Student: The starting design is a nanobody against a STAS/SEC14 domain-containing protein.

Target: MNLQAQTLLREAEQLDNRTLDDFIDQVVSLRVRRSYPQQEEALLLKRINKGLPTVQVQRLRALKQKLRQDGLTPAEHDELVRLIEKTENLTVRRLKYLTTLARLRHTTVRDLMQQLGLGTSHERLRANENKQ

Nanobody: EVQLVESGGGLVQPGRSLTLSCAASGFTVEDFTMGWYRQAPGKQRELVAAIDDGRTDYADSVKGRFTISRDNAKNSIYLQMNSLRPEDTALYYCARIWILGDIELNVWGQGTQVTVSS

A model of the two together, with the target as the first chain:
Amino acid sequence: MNLQAQTLLREAEQLDNRTLDDFIDQVVSLRVRRSYPQQEEALLLKRINKGLPTVQVQRLRALKQKLRQDGLTPAEHDELVRLIEKTENLTVRRLKYLTTLARLRHTTVRDLMQQLGLGTSHERLRANENKQ
Amino acid sequence: EVQLVESGGGLVQPGRSLTLSCAASGFTVEDFTMGWYRQAPGKQRELVAAIDDGRTDYADSVKGRFTISRDNAKNSIYLQMNSLRPEDTALYYCARIWILGDIELNVWGQGTQVTVSS
């Protein structure tokens, strides 16, 4: 036990039992806060930065283009519907991870993306124009 | 500054093999989904292969012939291309892939040319 911790222990020895119990509870709470937020953040970062399957997104875009131009076979139409549902579910989960981490860091999703190295000066442009 | 530098392209005969390399700087490849795209003349850029956390994803046209890998110590990814065909001729790009719905925040290299010809 280092000198700083020995000093804290000597001061704690002078506390009455009720105050000592409160001090112990607060020290335990401090220790728990150190562990749980970092474990949660590490998992969220992994889930935010990584997102397979990327080939399915590419296939979805190709099917949408084919639908507009030539139409789809019945099998291709079934594939399109399945891919839309799957990719929407992935998008919703990833947005949830982003909003959760932004809340933990007391910031906005926009600022969080800059902190994570995901945002560049042109990120905003693509999102608005792709809605049509 | 985030940068991706591809190398290893060239002219090869059909049926031969080629290995592409991508060195990353300004970020850690282990922390992201990484991949290879290609663009043939007059065509749109298409995903060839992607990798994260030991999971891989391949376009149907290259399954069984191409292998993506990652070397975290060298901060690099690779594409081993076997049984090359003339239709594999394209400019190959390394990418840090980030796609959320309609939002794409991919980071691209400048590309390396692969030409498969008799």

How does it sit?

Tutor: Structures and outcomes here are all computed by prediction, not measured in an assay. Numbering is sequential along each chain, not an antibody scheme.

In CDR3, Trp98 lies against target Asn49, Leu98, Met113 and Leu118, Ile99 meets target Val57, and Leu100 rests on the target helix bearing Thr91 and Leu95. CDR1 and CDR2 meet the target's Lys50–Pro53 loop.

Student: Would you keep Arg96→Gln in CDR3 or drop it?

Tutor: Drop it; predicted binding suffers badly. Arg96 hydrogen-bonds to the backbone of target Gly117, which the shorter, neutral glutamine may not reach. The variant has no reliable pose.

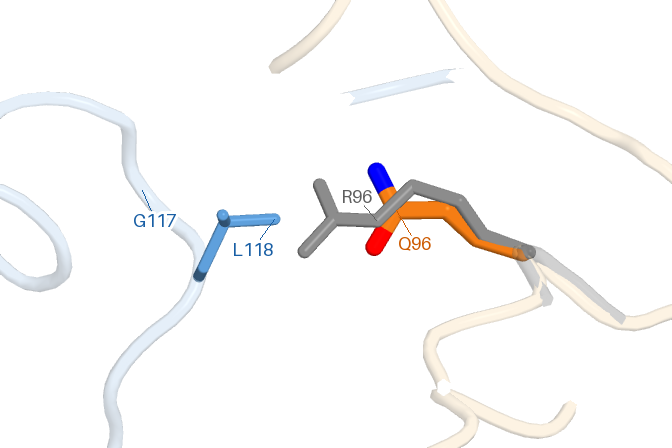
Arg96→Gln overlaid on the earlier pose, with the old side chain gray, the new one orange, and target Gly117 and Leu118 blue. Throughout, dashed lines are the polar contacts of just the one model drawn; only those that persist from model to model count as bonds in the text.

Student: Is binding enhanced by Asp31→Tyr in CDR1 with Asp57→Leu in CDR2?

Tutor: No, it is predicted to fall sharply. Asp31 only grazes the target, while Asp57 hydrogen-bonds to the backbone of target Thr54 and Val55. Leucine's side chain cannot do that, but with two substitutions and an uncertain pose, neither can be singled out.

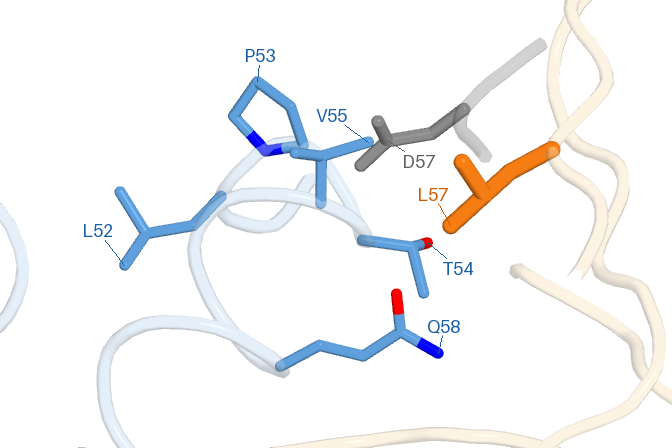
Asp57→Leu beside target Pro53, Thr54 and Val55.

Student: How does Ala50→Leu in CDR2 compare with the template, our best design so far?

Tutor: It probably underperforms by a wide margin. Ala50 just brushes target Leu52 and Thr54. Leucine may crowd that spot, though no dependable pose shows it.

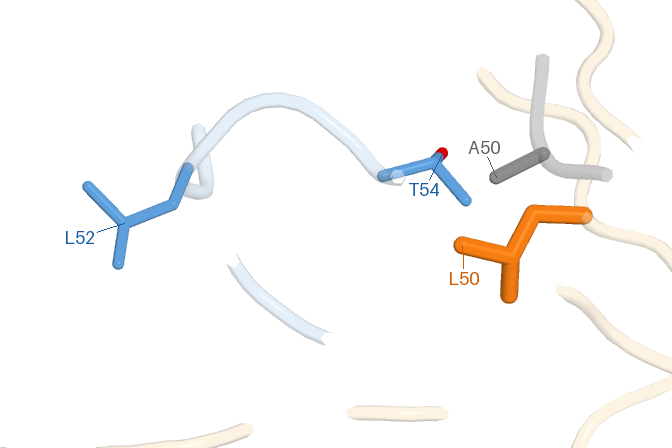
Ala50→Leu near target Leu52 and Thr54.

Student: Is binding preserved, improved or reduced following Ala50→Asn?

Tutor: Greatly reduced in the prediction, again without a clear pose. Polar and greasy replacements both fare poorly, suggesting that size is the problem.

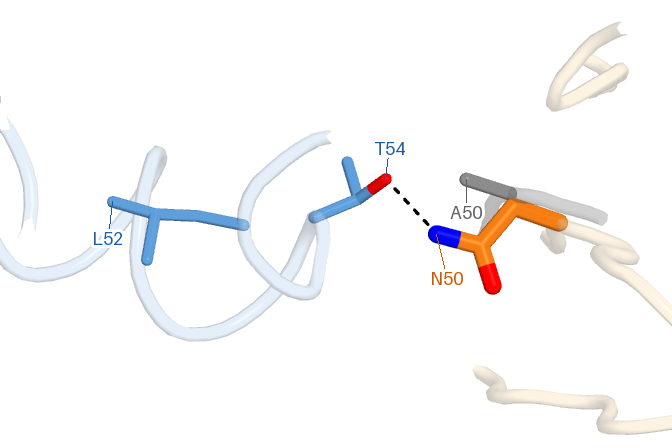
Ala50→Asn near target Leu52 and Thr54.

Student: Would you keep Ile99→Tyr in CDR3?

Tutor: Keep it; modelled binding improves, making this the template. Tyrosine retains the contact with target Val57 and the main-chain hydrogen bond to target Arg94. It also reaches target Leu90 and hydrogen-bonds to the backbone of target Leu52, so a ring with a polar tip seems to suit this site. Elsewhere, several contacts with target Lys50 disappear.

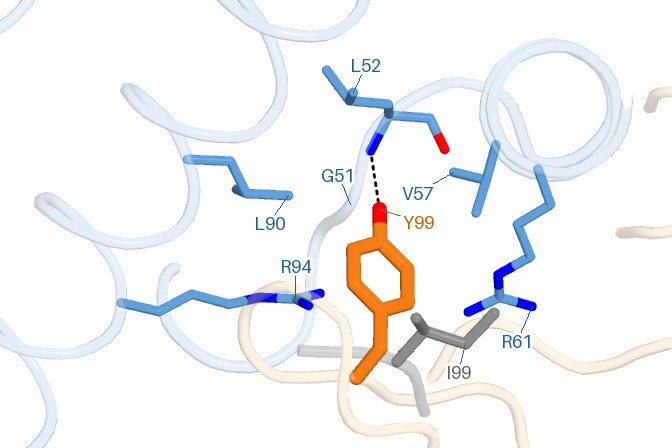
Ile99→Tyr among target Leu52, Val57, Leu90 and Arg94.

Student: Do Phe32→Tyr in CDR1 and Asp52→Glu in CDR2 enhance binding?

Tutor: Yes, predicted binding is enhanced, and both join the template. Tyr32 lies against target Asn49, as phenylalanine does. Asp52 has no stable contact by now, whereas the longer glutamate reaches target Lys50 and hydrogen-bonds to the backbone of target Gly51. That reach may help, but this step doesn't separate the two substitutions.

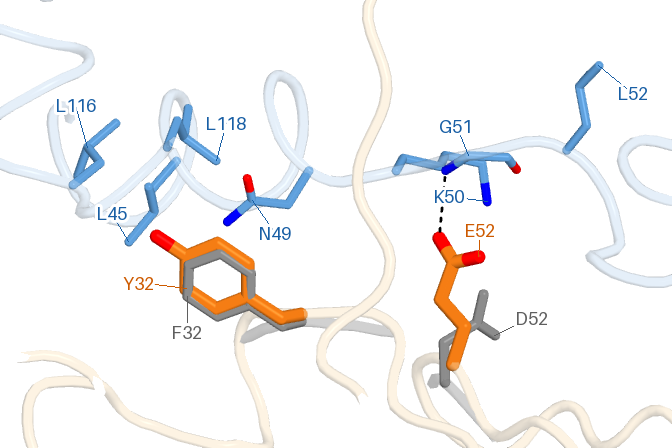
Phe32→Tyr and Asp52→Glu with target Asn49, Lys50 and Gly51.

Student: Evaluate Arg55→Thr in CDR2 with Leu100→Phe in CDR3.

Tutor: The pair probably underperforms the template. Threonine removes a positive charge near target Lys50 but finds no lasting partner. Phenylalanine touches target Thr91 and Leu95, just as leucine does. The binder's Asp57 and Tyr99 each lose a hydrogen bond to the target backbone, which may contribute.

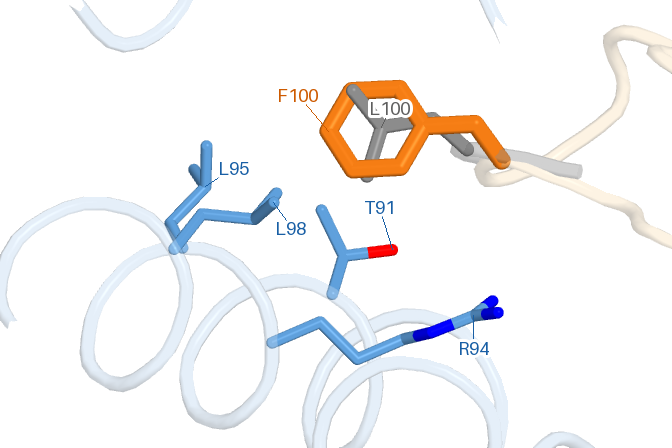
Leu100→Phe beside target Thr91, Arg94 and Leu95.

Student: Is binding preserved, improved or reduced by Ala50→His with Trp98→Asp?

Tutor: Expected binding is much reduced. Histidine keeps alanine's contact with target Thr54. Trp98 hydrogen-bonds to target Asn49 and lies against target Arg94 and Leu118; aspartate trades all this for a salt bridge to that arginine, and the pose moves. Losing the broad ring could be costly, as could enlarging the binder's position 50.

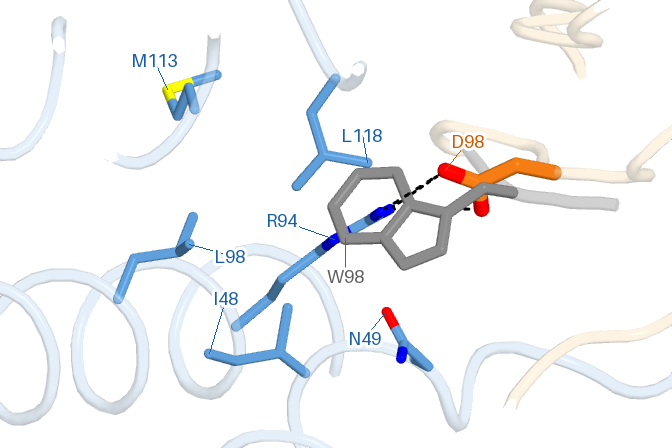
Trp98→Asp among target Asn49, Arg94 and Leu118.

Student: Would you keep or drop Leu100→Phe alone?

Tutor: Drop it; computed binding suffers. Either side chain meets target Thr91 and Leu95. Binder Trp98 gains contact with target Ile48 and framework Leu47 loses target Val55, which doesn't clearly explain the decline.

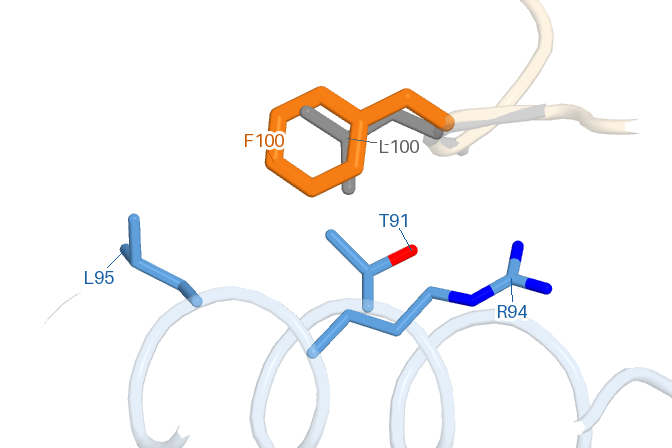
Leu100→Phe with target Thr91, Arg94 and Leu95.

Student: Does Arg96→Ile enhance binding?

Tutor: No, predicted binding is greatly diminished, and the pose is unresolved. In this template Arg96 hydrogen-bonds to the backbone of target Leu116 and Gly117. Taken with the glutamine result, this suggests that the site favors a long, positively charged hydrogen-bond donor.

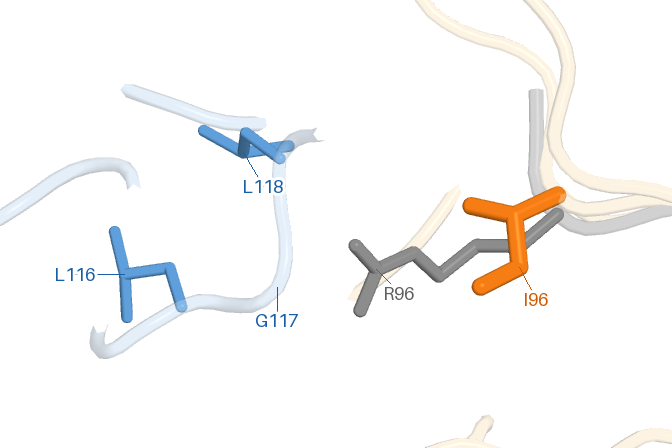
Arg96→Ile overlaid on the earlier pose, near target Leu116, Gly117 and Leu118.

Student: How does Leu100→Ile compare with the template?

Tutor: It probably falls far short. Leucine fits against target Thr91 and Leu95, while the variant cannot be placed reliably. Isoleucine is similarly greasy but branches nearer the backbone, so shape seems to matter.

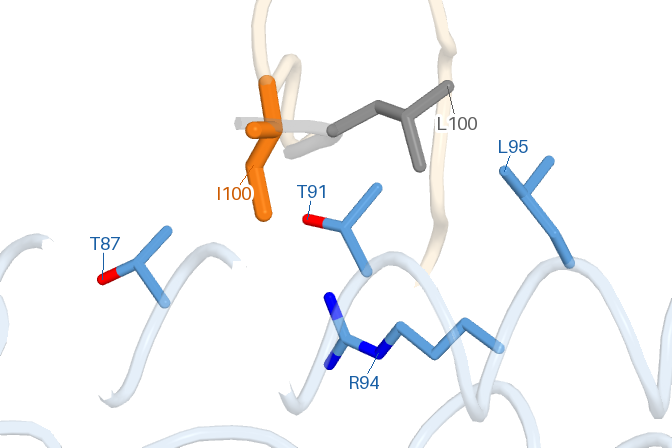
Leu100→Ile beside target Thr91 and Leu95.

Student: What happens to binding after Arg55→Met?

Tutor: It is predicted to be reduced. Methionine removes the like charge near target Lys50 but makes no consistent contact, and binder Leu47 loses target Val55. Relieving an apparent repulsion doesn't pay here, and the contacts leave the reason unclear.

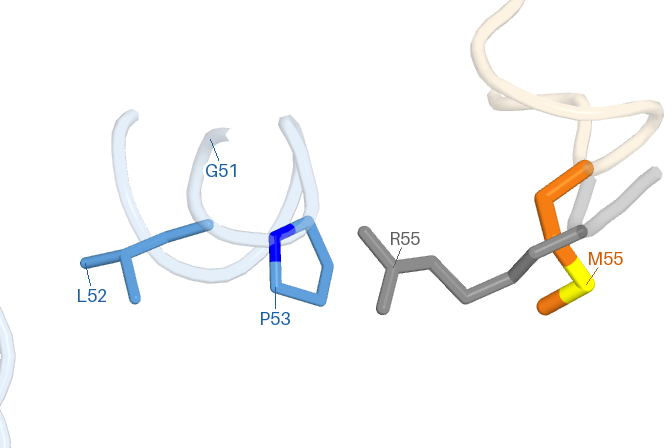
Arg55→Met near target Gly51, Leu52 and Pro53.

Student: Keep or drop Tyr99→Arg?

Tutor: Drop it; modelled binding suffers heavily. Arginine keeps the contacts with target Val57 and Arg94 but loses the packing with target Leu90 and the hydrogen bond to target Leu52. Its charge may also sit poorly near the target's arginines.

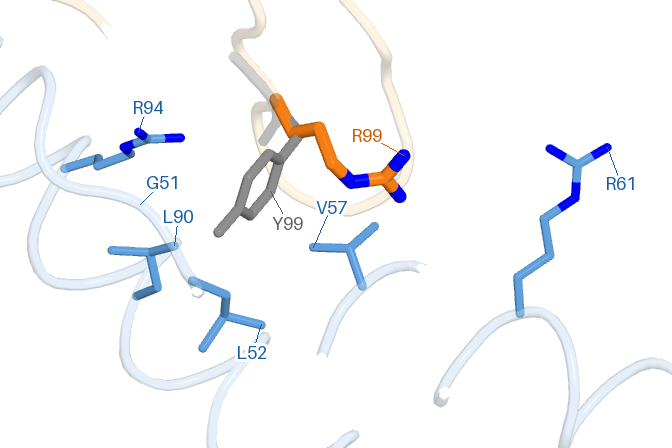
Tyr99→Arg among target Leu52, Val57, Leu90 and Arg94.

Student: Is binding enhanced by Glu30→Gln in CDR1 with Trp98→Tyr?

Tutor: No, it is expected to weaken greatly, and no trustworthy pose emerges. Glu30 has no regular partner, while Trp98 engages target Asn49, Arg94 and Leu118. The smaller ring is a plausible cause, but it isn't tested alone.

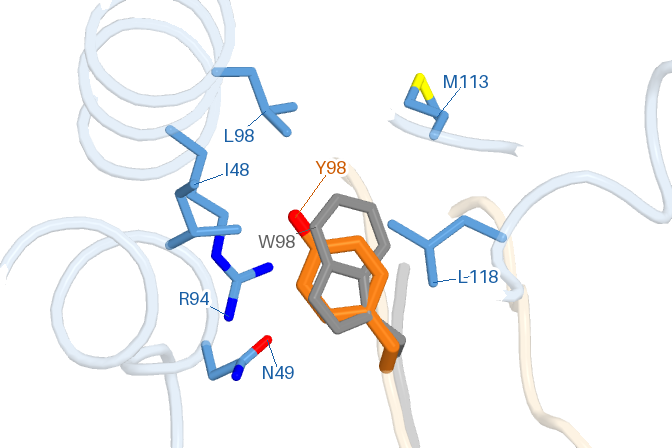
Trp98→Tyr among target Asn49, Arg94 and Leu118.

Student: Evaluate Thr33→Phe in CDR1.

Tutor: It probably outperforms the template, and so replaces it. Threonine only skims target Asn49 and Thr54, whereas phenylalanine lies against target Lys50 and Gly51, where glycine may leave room for a flat ring. The binder shifts: its Glu52 hydrogen-bonds to target Thr54 and its Asp53 forms a salt bridge with target Lys50, while its Leu47 and Ala50 leave target Thr54.

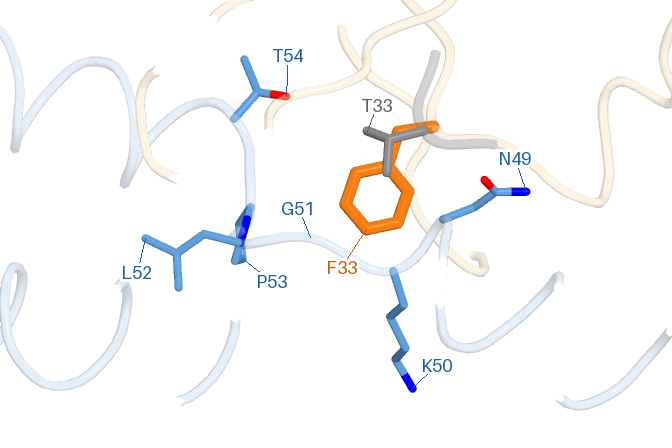
Thr33→Phe beside target Asn49, Lys50, Gly51 and Thr54.

Student: On this template, is binding preserved, improved or reduced by Tyr99→Arg?

Tutor: Sharply reduced in the prediction, with no settled pose. Tyr99 now rests against target Val57 and Arg61, so arginine would plausibly exchange ring packing for charge repulsion.

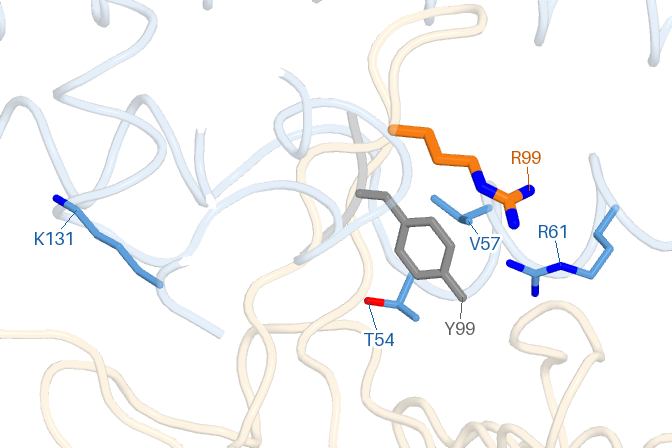
Tyr99→Arg near target Thr54, Val57 and Arg61.

Student: Would you keep Tyr32→Phe together with Ile103→Thr in CDR3?

Tutor: Drop them; predicted binding suffers severely. Either ring meets target Asn49, and neither side chain at binder position 103 holds a target contact. Yet the pose changes, breaking the salt bridge from Asp53 to target Lys50 and separating Leu100 from target Leu95. The effect looks indirect and can't be assigned to one substitution.

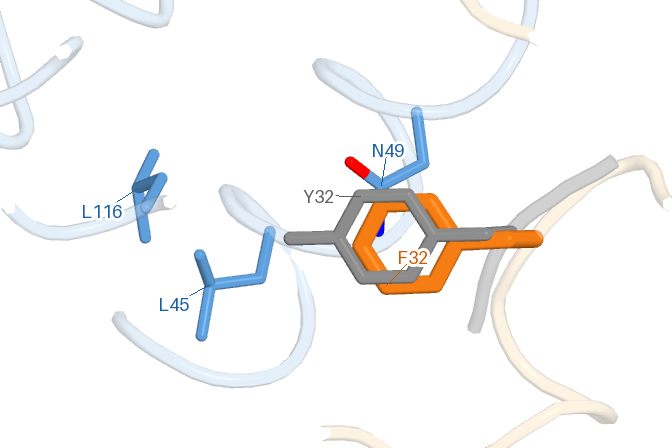
Tyr32→Phe with target Leu45, Asn49 and Leu116.

Student: Which design comes out best overall?

Tutor: The one carrying Phe32→Tyr, Thr33→Phe, Asp52→Glu and Ile99→Tyr: EVQLVESGGGLVQPGRSLTLSCAASGFTVEDYFMGWYRQAPGKQRELVAAIEDGRTDYADSVKGRFTISRDNAKNSIYLQMNSLRPEDTALYYCARIWYLGDIELNVWGQGTQVTVSS

It is predicted to bind far better than the start, with a confidently modelled interface.

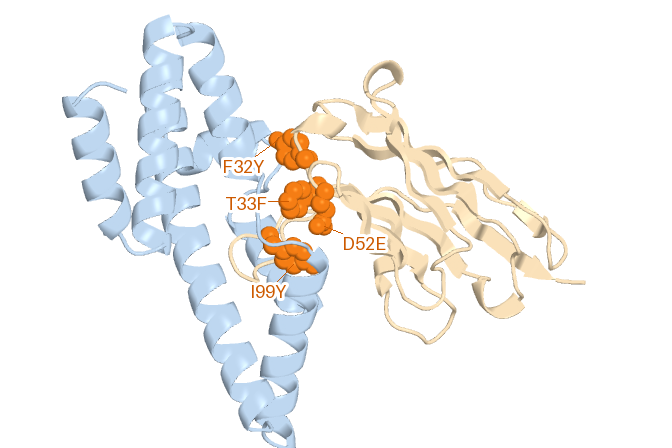
The whole final complex, with the target pale blue, the binder pale orange and the substituted side chains as orange spheres.

Student: So what does this target want from a binder?

Tutor: The predictions favor a CDR3 with Arg96 bonding to the backbone of target Leu116 and Gly117, a broad Trp98 against target Ile48, Asn49, Arg94 and Leu118, an aromatic Tyr99 on target Val57 and Arg61, and Leu100 fitted to target Thr91 and Leu95. Along the target's Asn49–Thr54 stretch, they favor the binder's Tyr32 and Phe33 rings, with Glu52 supplying hydrogen bonds and Asp53 a salt bridge.

On the binder, they argue against enlarging Ala50, replacing Arg96 or Arg55, putting arginine at 99, or reshaping Leu100. Trp98 and Asp57 also look worth keeping, though that evidence comes only from paired substitutions.